# Nanobody substitutions against a DUF1883 protein

The starting design is a 120-residue nanobody that sits against strands and loops of its target, a bacterial DUF1883 domain-containing protein.

Target sequence: MQFQQYDLGFVQQGSAAEVVLSGNAANVLLLDSNNLNNYRAGRQFRYFGGYVKSSPVRIPIPSSGNWHVVIDLGGMHGSVRTSVRLVN

Starting nanobody: QVQLQESGGGLVQPGGSLRLSCAASGFTISDYFMYWVRQAPEKGLEWVSTIFPDTGKTYYKDSVKGRFTVSRDNAKNTLYLQMNSLKPEDAAQYYCATLGMRGRLGSRYRGQGTQVTVSS

Backbone model:
């Protein structure tokens, strides 16, 4: 299954990830680097965020560290446009 | 407590059919993305199909489209995978899975799986 991933780099607590989805619901997962690796491998992992029906959505960064956003479209392909940015 | 239990696997000939079940407890399956994934020997975990929360829209890996159908029975809180026209490459341990939340922290949940074997 293809998914979209955004690497936010090192992010301080107090920021949020703002996610925009064009026309689709998705699982929007905020993951630290270890949990991203576990997600890719099919192992147990932890995330913040979840099921998003409408955008924009803001997911607070829970702690300082290296963070990623995964957009899991449930196997939907093609023209779904997404964007992710850090906001304060 | 969240639990998922797969059943319905077995041995079939190529071209045969099986229906897998995934009984869920501790959450309402129609509120979550529900996935079927599989793992063949010496291979990684492979996505097979998804049913979306609420709407129940379904999506499939290209190699199973037209042969596999995912569905759910919300009254029984059970997910199904109808597998028709089975091929040797479909042989795998099949798991149902979801992403669920406890408070603000989410996790992956899956069952122990059920084995599908396709032999000539």
């Amino acid at each position: 299954m293809q998914f979209q991933q955004y690497d936010l780099g090192f992010v301080q607590q107090g920021s949020a990830a703002e996610v925009v989805l064009s026309g689709n619901a998705a699982n929007v997962l905020l993951l630290d680097s270890n949990n991203l690796n576990n997600y890719r491998a099919g192992r147990q992992f932890r995330y913040f965020g979840g099921y998003v029906k409408s955008s924009p959505v803001r997911i607070p960064i829970p702690s300082s560290g290296n963070w990623h956003v995964v957009i899991d479209l449930g196997g939907m392909h093609g023209s779904v446009r997404t964007s992710v940015r850090l906001v304060n | 407590q969240v639990q998922l239990q797969e059943s319905g696997g077995g041995l079939v000939q190529p071209g045969g059919s099986l229906r897998l079940s995934c009984a869920a407890s501790g959450f309402t399956i129609s509120d979550y993305f529900m996935y079927w994934v599989r793992q063949a020997p010496e291979k990684g975990l492979e996505w097979v199909s998804t049913i979306f929360p609420d709407t129940g829209k379904t999506y499939y890996k290209d190699s199973v489209k037209g042969r596999f159908t995912v569905s759910r029975d919300n009254a029984k809180n059970t997910l199904y995978l109808q597998m028709n026209s089975l091929k040797p490459e479909d042989a795998a341990q099949y798991y149902c899975a979801t992403l669920g939340m406890r408070g603000r922290l989410g996790s992956r949940y899956r069952g122990q799986g059920t084995q599908v074997t396709v032999s000539s």

Numbering is sequential along each chain. In the binder's CDR1, Phe33 lies against target Ala26, Asn27 and Tyr51, while CDR2 covers the target loop from Gly74 to Met76. CDR3 runs along the target strand carrying Phe45, Arg46 and Tyr47.

All structures here are computed, and every binding outcome is a prediction from a modelled interface, not a measurement. Each round is compared with the parent, the best design so far.

## Round 1

Q: Is the p.Tyr35Lys variant predicted to bind more tightly than the parent?

A: No, far less tightly. Binder Tyr35 touches target Met1 and hydrogen-bonds to Asn27 and Asp72. The variant has no reliable pose, suggesting that a flexible, charged chain cannot replace the ring. The parent stays.

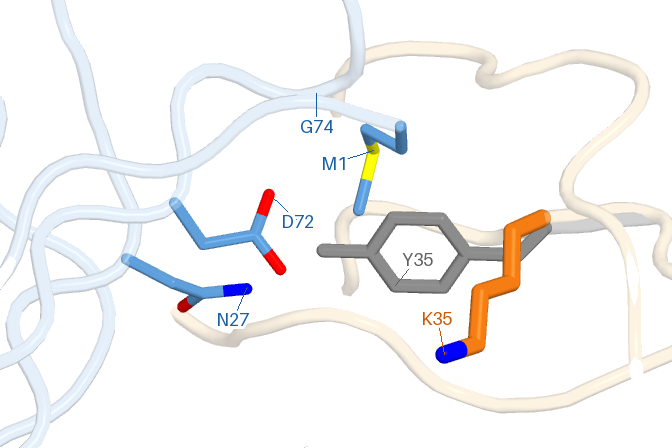
The p.Tyr35Lys variant is overlaid on the parent's pose near target Met1, Asn27, Asp72 and Gly74, with the old side chain gray, the new orange and target residues blue. Each close-up shows one of several predicted models, with close polar atoms joined by dashes; the text follows the consensus of the predictions, so the two can differ.

## Round 2

Q: Is predicted binding preserved, improved or reduced following p.Gly106Phe?

A: Greatly reduced. Binder Gly106 forms a backbone hydrogen bond with target Tyr47, a close approach that may leave no room for a ring. The variant cannot be placed confidently and is dropped.

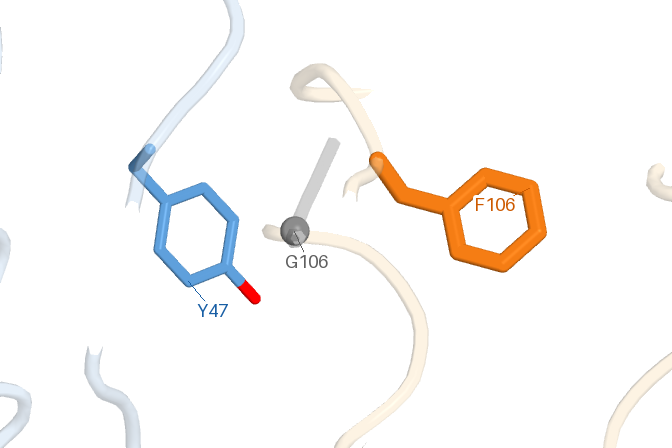
Substitution p.Gly106Phe is shown beside target Tyr47.

## Round 3

Q: What do p.Thr50Tyr, p.Pro53Phe and p.Gly106Asp do to the modelled interaction?

A: They loosen it sharply. In the parent, Thr50 hydrogen-bonds to target Gly74, Pro53 touches target Tyr51, and Gly106 pairs with target Tyr47. All three substitutions add bulk, and no dependable pose emerges, but none can be blamed alone. The parent stays.

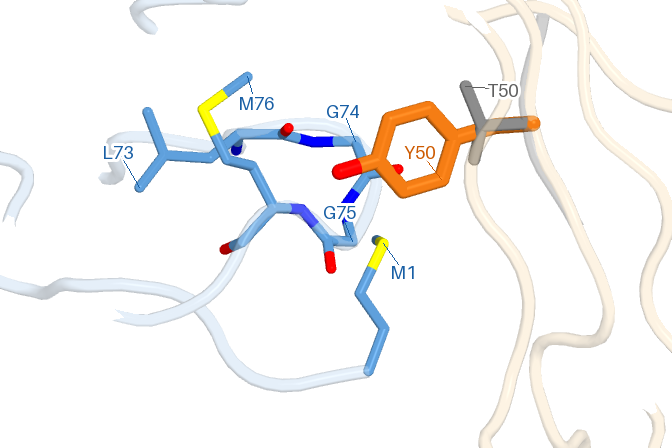
Substitution p.Thr50Tyr is overlaid on the parent's pose near target Met1 and Leu73 to Met76.

## Round 4

Q: Does p.Pro53Met compromise predicted binding?

A: No, it improves it. Binder Pro53 touches target Tyr51, whereas Met53 makes no lasting contact. Elsewhere, binder Phe52 and Tyr59 gain target Asn24, and binder Thr50 trades its hydrogen bond to Gly74 for contact with Met76. CDR1 loses target Ala26 and Met1. The benefit may therefore come from a resettled interface. This variant becomes the parent.

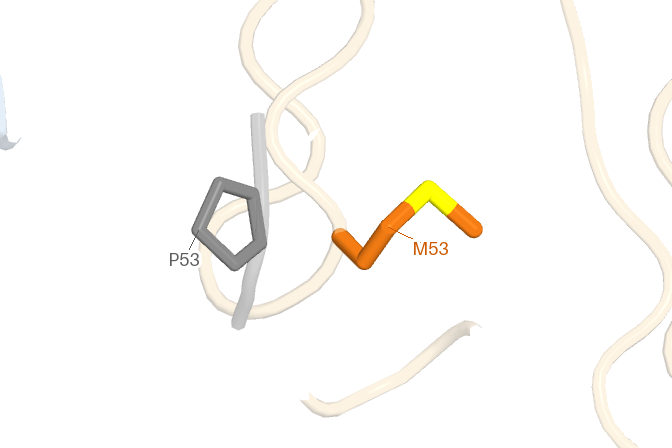
Substitution p.Pro53Met is shown with the old binder overlaid on the new pose and no target residue close enough to draw.

## Round 5

Q: Do p.Phe52Ile, p.Leu99Ile and p.Leu105Asn give the target a stronger predicted partner?

A: No, a much weaker one. Binder Phe52 meets target Asn24, Ala25, Leu73 and Met76, while Ile52 reaches only Tyr51. Binder position 99 loses target Asn27 and Phe45, and position 105 loses target Arg46. Their combined loss of packing is the likely cause. The parent stays.

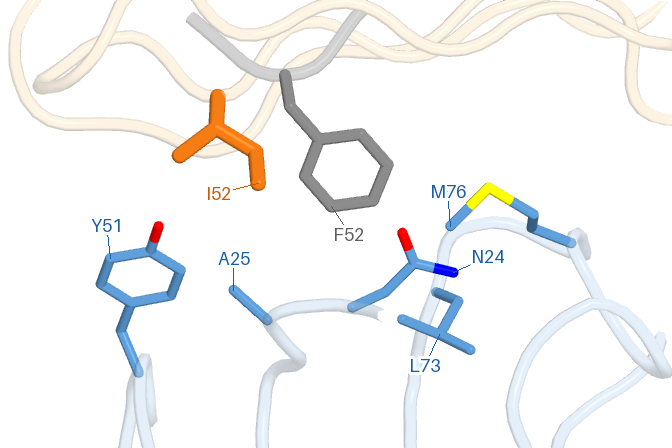
Substitution p.Phe52Ile appears with target Asn24, Ala25, Tyr51, Leu73 and Met76.

## Round 6

Q: Does p.Tyr35Leu push the expected affinity up or down?

A: Far down. In this parent, Tyr35 rests on target Gly74. Leucine yields no trustworthy pose, so hydrophobicity without the ring's reach or hydroxyl seems insufficient. It is dropped.

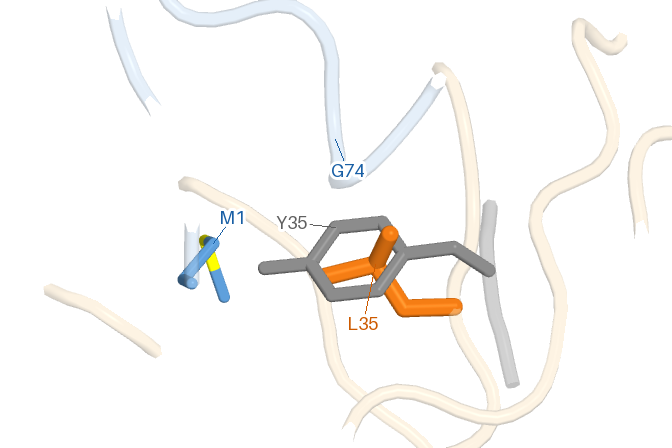
Substitution p.Tyr35Leu appears with target Met1 and Gly74.

## Round 7

Q: Is the p.Gly106Arg variant expected to bind more tightly than the parent?

A: No, far less tightly. Binder Gly106 now pairs with the backbone of target Phe45. Arginine gives no reliable pose, perhaps because it disrupts that pairing. Glycine stays.

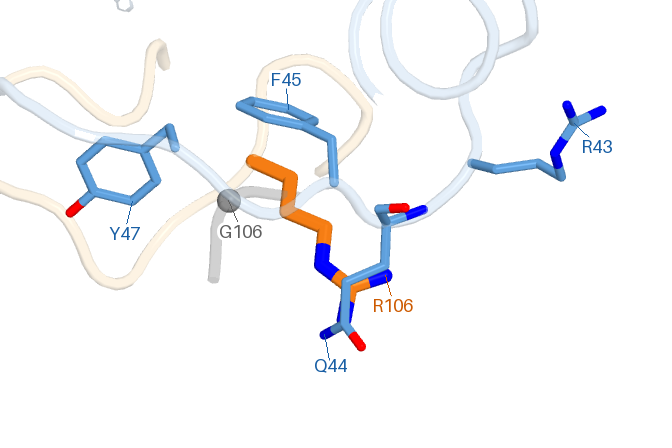
Substitution p.Gly106Arg is overlaid on the parent's pose near target Arg43, Gln44, Phe45 and Tyr47.

## Round 8

Q: Is modelled binding preserved, improved or reduced following p.Leu99Gly?

A: Greatly reduced. Binder Leu99 nestles against target Asn27, Phe45 and Asp72. Glycine probably leaves a cavity and a floppier loop, and the variant has no convincing placement. Leucine stays.

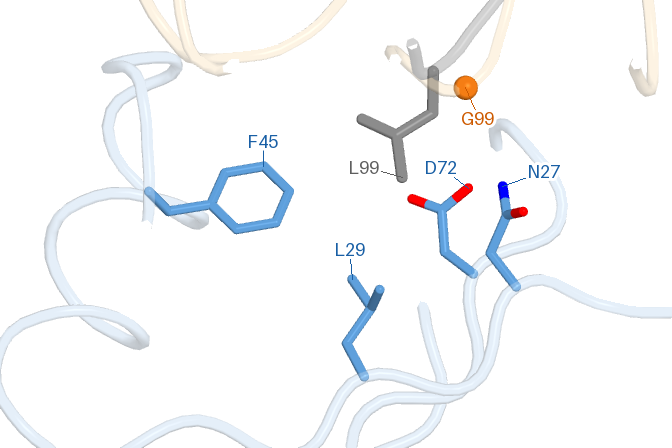
Substitution p.Leu99Gly is overlaid on the parent's pose near target Asn27, Leu29, Phe45 and Asp72.

## Round 9

Q: What does p.Arg108Val do to the predicted interaction?

A: It loosens it severely. Binder Arg108 lies against target Tyr39 and hydrogen-bonds to its backbone. Valine's short side chain cannot donate that bond, which may explain the lack of a dependable pose. Arginine stays.

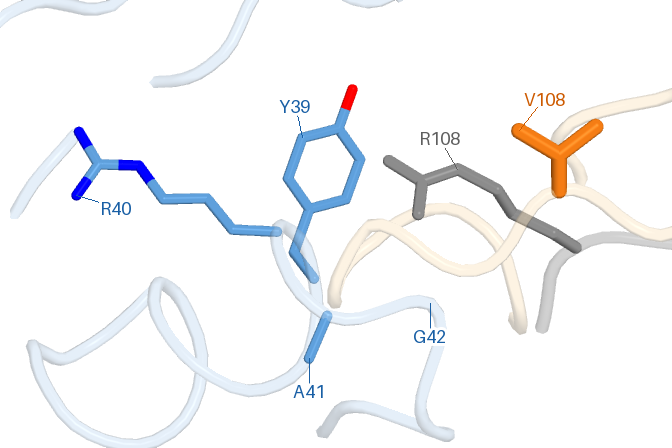
Substitution p.Arg108Val is overlaid on the parent's pose near target Tyr39 to Gly42.

## Round 10

Q: Do p.Arg104Gly and p.Ser107Arg compromise computed binding?

A: No, they improve it. Binder Arg104 sits close to the like charge of target Arg46. Glycine removes that charge while keeping the backbone bond to target Tyr47. Binder Ser107 hydrogen-bonds to target Gln44, whereas Arg107 only grazes Gln44 and Phe45. Relief of repulsion is plausible, though neither substitution is tested alone. Both carry forward.

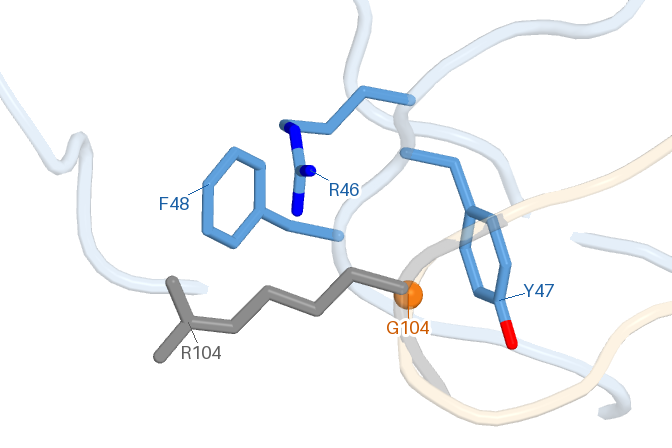
Substitution p.Arg104Gly appears with target Arg46, Tyr47 and Phe48.

## Round 11

Q: Do p.Thr50Val, p.Met53Pro and p.Gly100Val give the target a stronger predicted partner?

A: Yes, a stronger one. In the binder, Val50 keeps contact with target Met76, Pro53 regains target Tyr51, and position 100 still makes no lasting contact. Binder Phe33 and Trp47 gain contacts while Leu99 and Met101 lose some. Valine may suit the nonpolar methionine, but the credit cannot be divided. All three enter the parent.

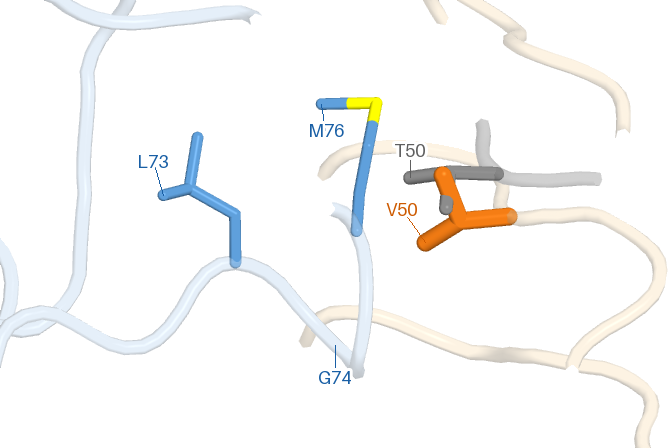
Substitution p.Thr50Val appears with target Leu73, Gly74 and Met76.

## Round 12

Q: Do p.Tyr35Asp, p.Lys57Thr and p.Arg108Leu push the modelled affinity up or down?

A: Down. Binder Asp35 gains a hydrogen bond to the backbone of target Gly75 but loses tyrosine's contact with Met1. Binder positions 57 and 108 give up hydrogen bonds to target Asn24 and Tyr39, respectively, and framework contacts thin out. The losses apparently outweigh the gain. The parent stays.

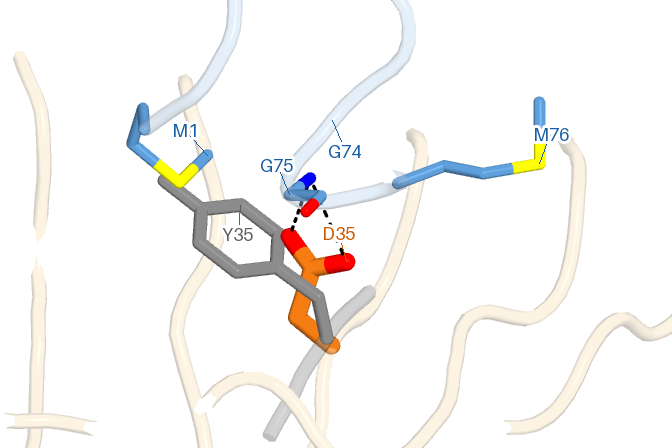
Substitution p.Tyr35Asp appears with target Met1, Gly74, Gly75 and Met76.

## Round 13

Q: Is the p.Lys57Arg variant predicted to bind more tightly than the parent?

A: No, about as tightly. Both long, basic side chains hydrogen-bond to target Asn24, so they seem interchangeable. A new bond from binder Arg108 to the backbone of target Arg40 brings no clear benefit. Lysine stays.

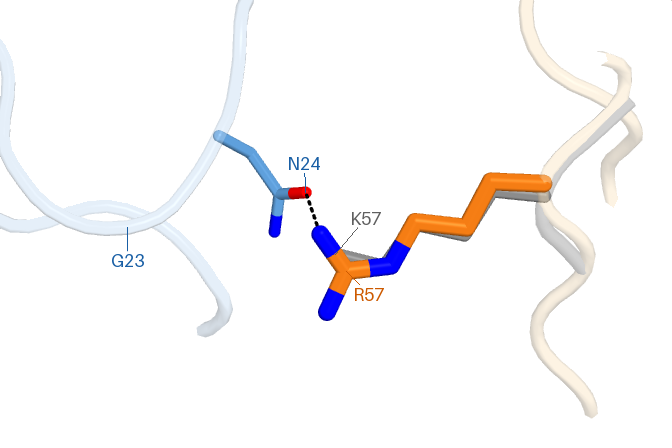
Substitution p.Lys57Arg appears with target Gly23 and Asn24.

## Round 14

Q: Is expected binding preserved, improved or reduced following p.Phe52Ile, p.Gly106Gln and p.Arg108Ile?

A: Greatly reduced. The parent's Phe52 rests on target Asn24, Leu73 and Met76, while its Gly106 and Arg108 hydrogen-bond to the target's backbone. The variant has no reliable pose, and any of the three substitutions could contribute. None is kept.

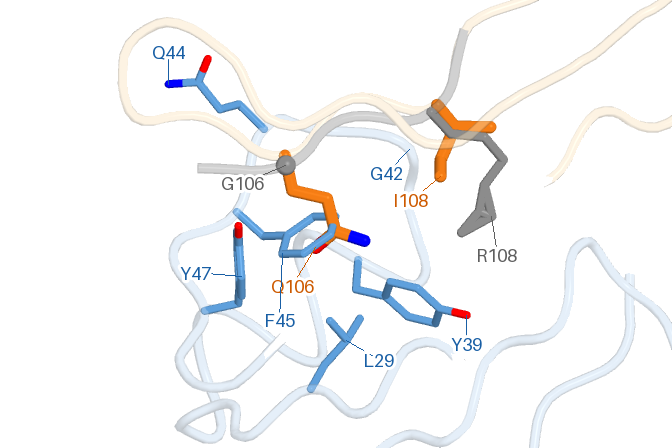
Substitutions p.Gly106Gln and p.Arg108Ile are overlaid on the parent's pose near target Leu29, Tyr39, Gly42, Gln44, Phe45 and Tyr47.

## Round 15

Q: What do p.Tyr35Leu and p.Gly106Tyr do to the computed interaction?

A: They loosen it drastically. Binder Tyr35 touches target Met1 and Gly74, and binder Gly106 pairs with target Phe45. No credible pose remains, echoing the single substitutions at both positions. The parent stays.

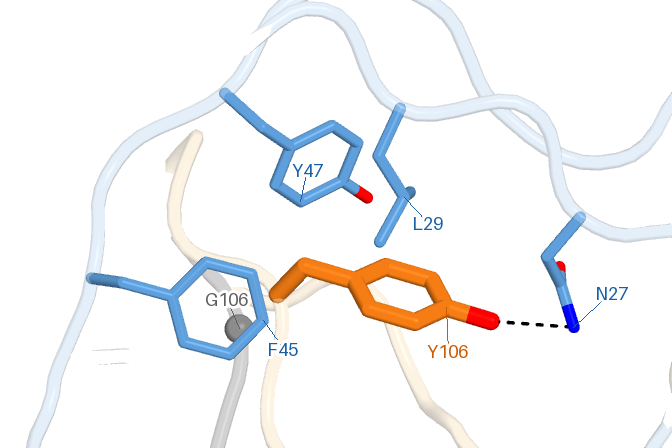
Substitution p.Gly106Tyr appears with target Asn27, Leu29, Phe45 and Tyr47.

## Round 16

Q: Does p.Arg107Leu compromise predicted binding?

A: No, it roughly matches the parent. Binder Arg107 leans on target Gln44, and leucine meets both Gln44 and Arg43, so positive charge here appears dispensable. The parent stays.

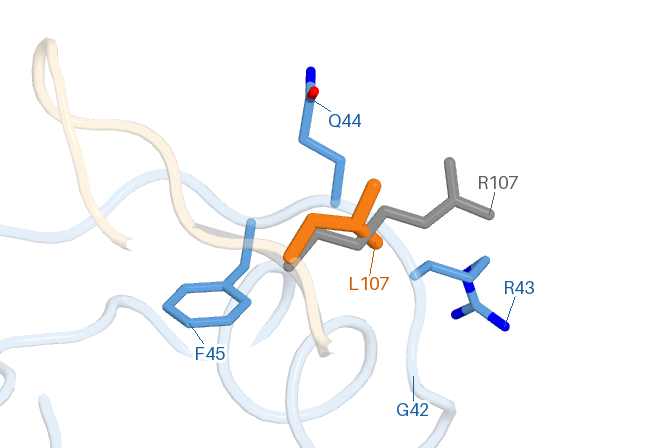
Substitution p.Arg107Leu appears with target Gly42 to Phe45.

## The best design and what the target wants

The round 11 variant ranks highest, with a confidently modelled interface and far better predicted binding than the start. It carries p.Thr50Val, p.Gly100Val, p.Arg104Gly and p.Ser107Arg, with position 53 back to proline.

Final nanobody: QVQLQESGGGLVQPGGSLRLSCAASGFTISDYFMYWVRQAPEKGLEWVSVIFPDTGKTYYKDSVKGRFTVSRDNAKNTLYLQMNSLKPEDAAQYYCATLVMRGGLGRRYRGQGTQVTVSS

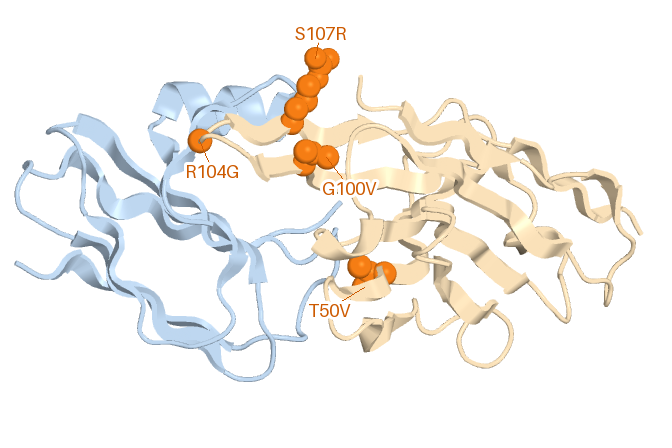
The final complex is shown with the target pale blue, the binder pale orange and side chains that differ from the start as orange spheres.

The predictions favor a CDR3 that pairs its backbone with target Phe45 and Tyr47. That means glycine at binder position 106, supported by a hydrophobic Leu99 on target Phe45 and a long hydrogen-bond donor, Arg108, reaching target Tyr39. They also favor aromatic residues facing the target loop from Leu73 to Met76, clearly at binder Tyr35 and less certainly at Phe52, which is only changed alongside other positions.

Binder Gly104 and Val50 belong to favorable combinations, though their individual effects are unresolved. Position 57 accepts lysine or arginine, and position 107 arginine or leucine. The predictions argue against adding bulk at 106, removing the ring at 35, stripping the side chain from 99, shortening 108 and, more tentatively, placing a positive charge beside target Arg46.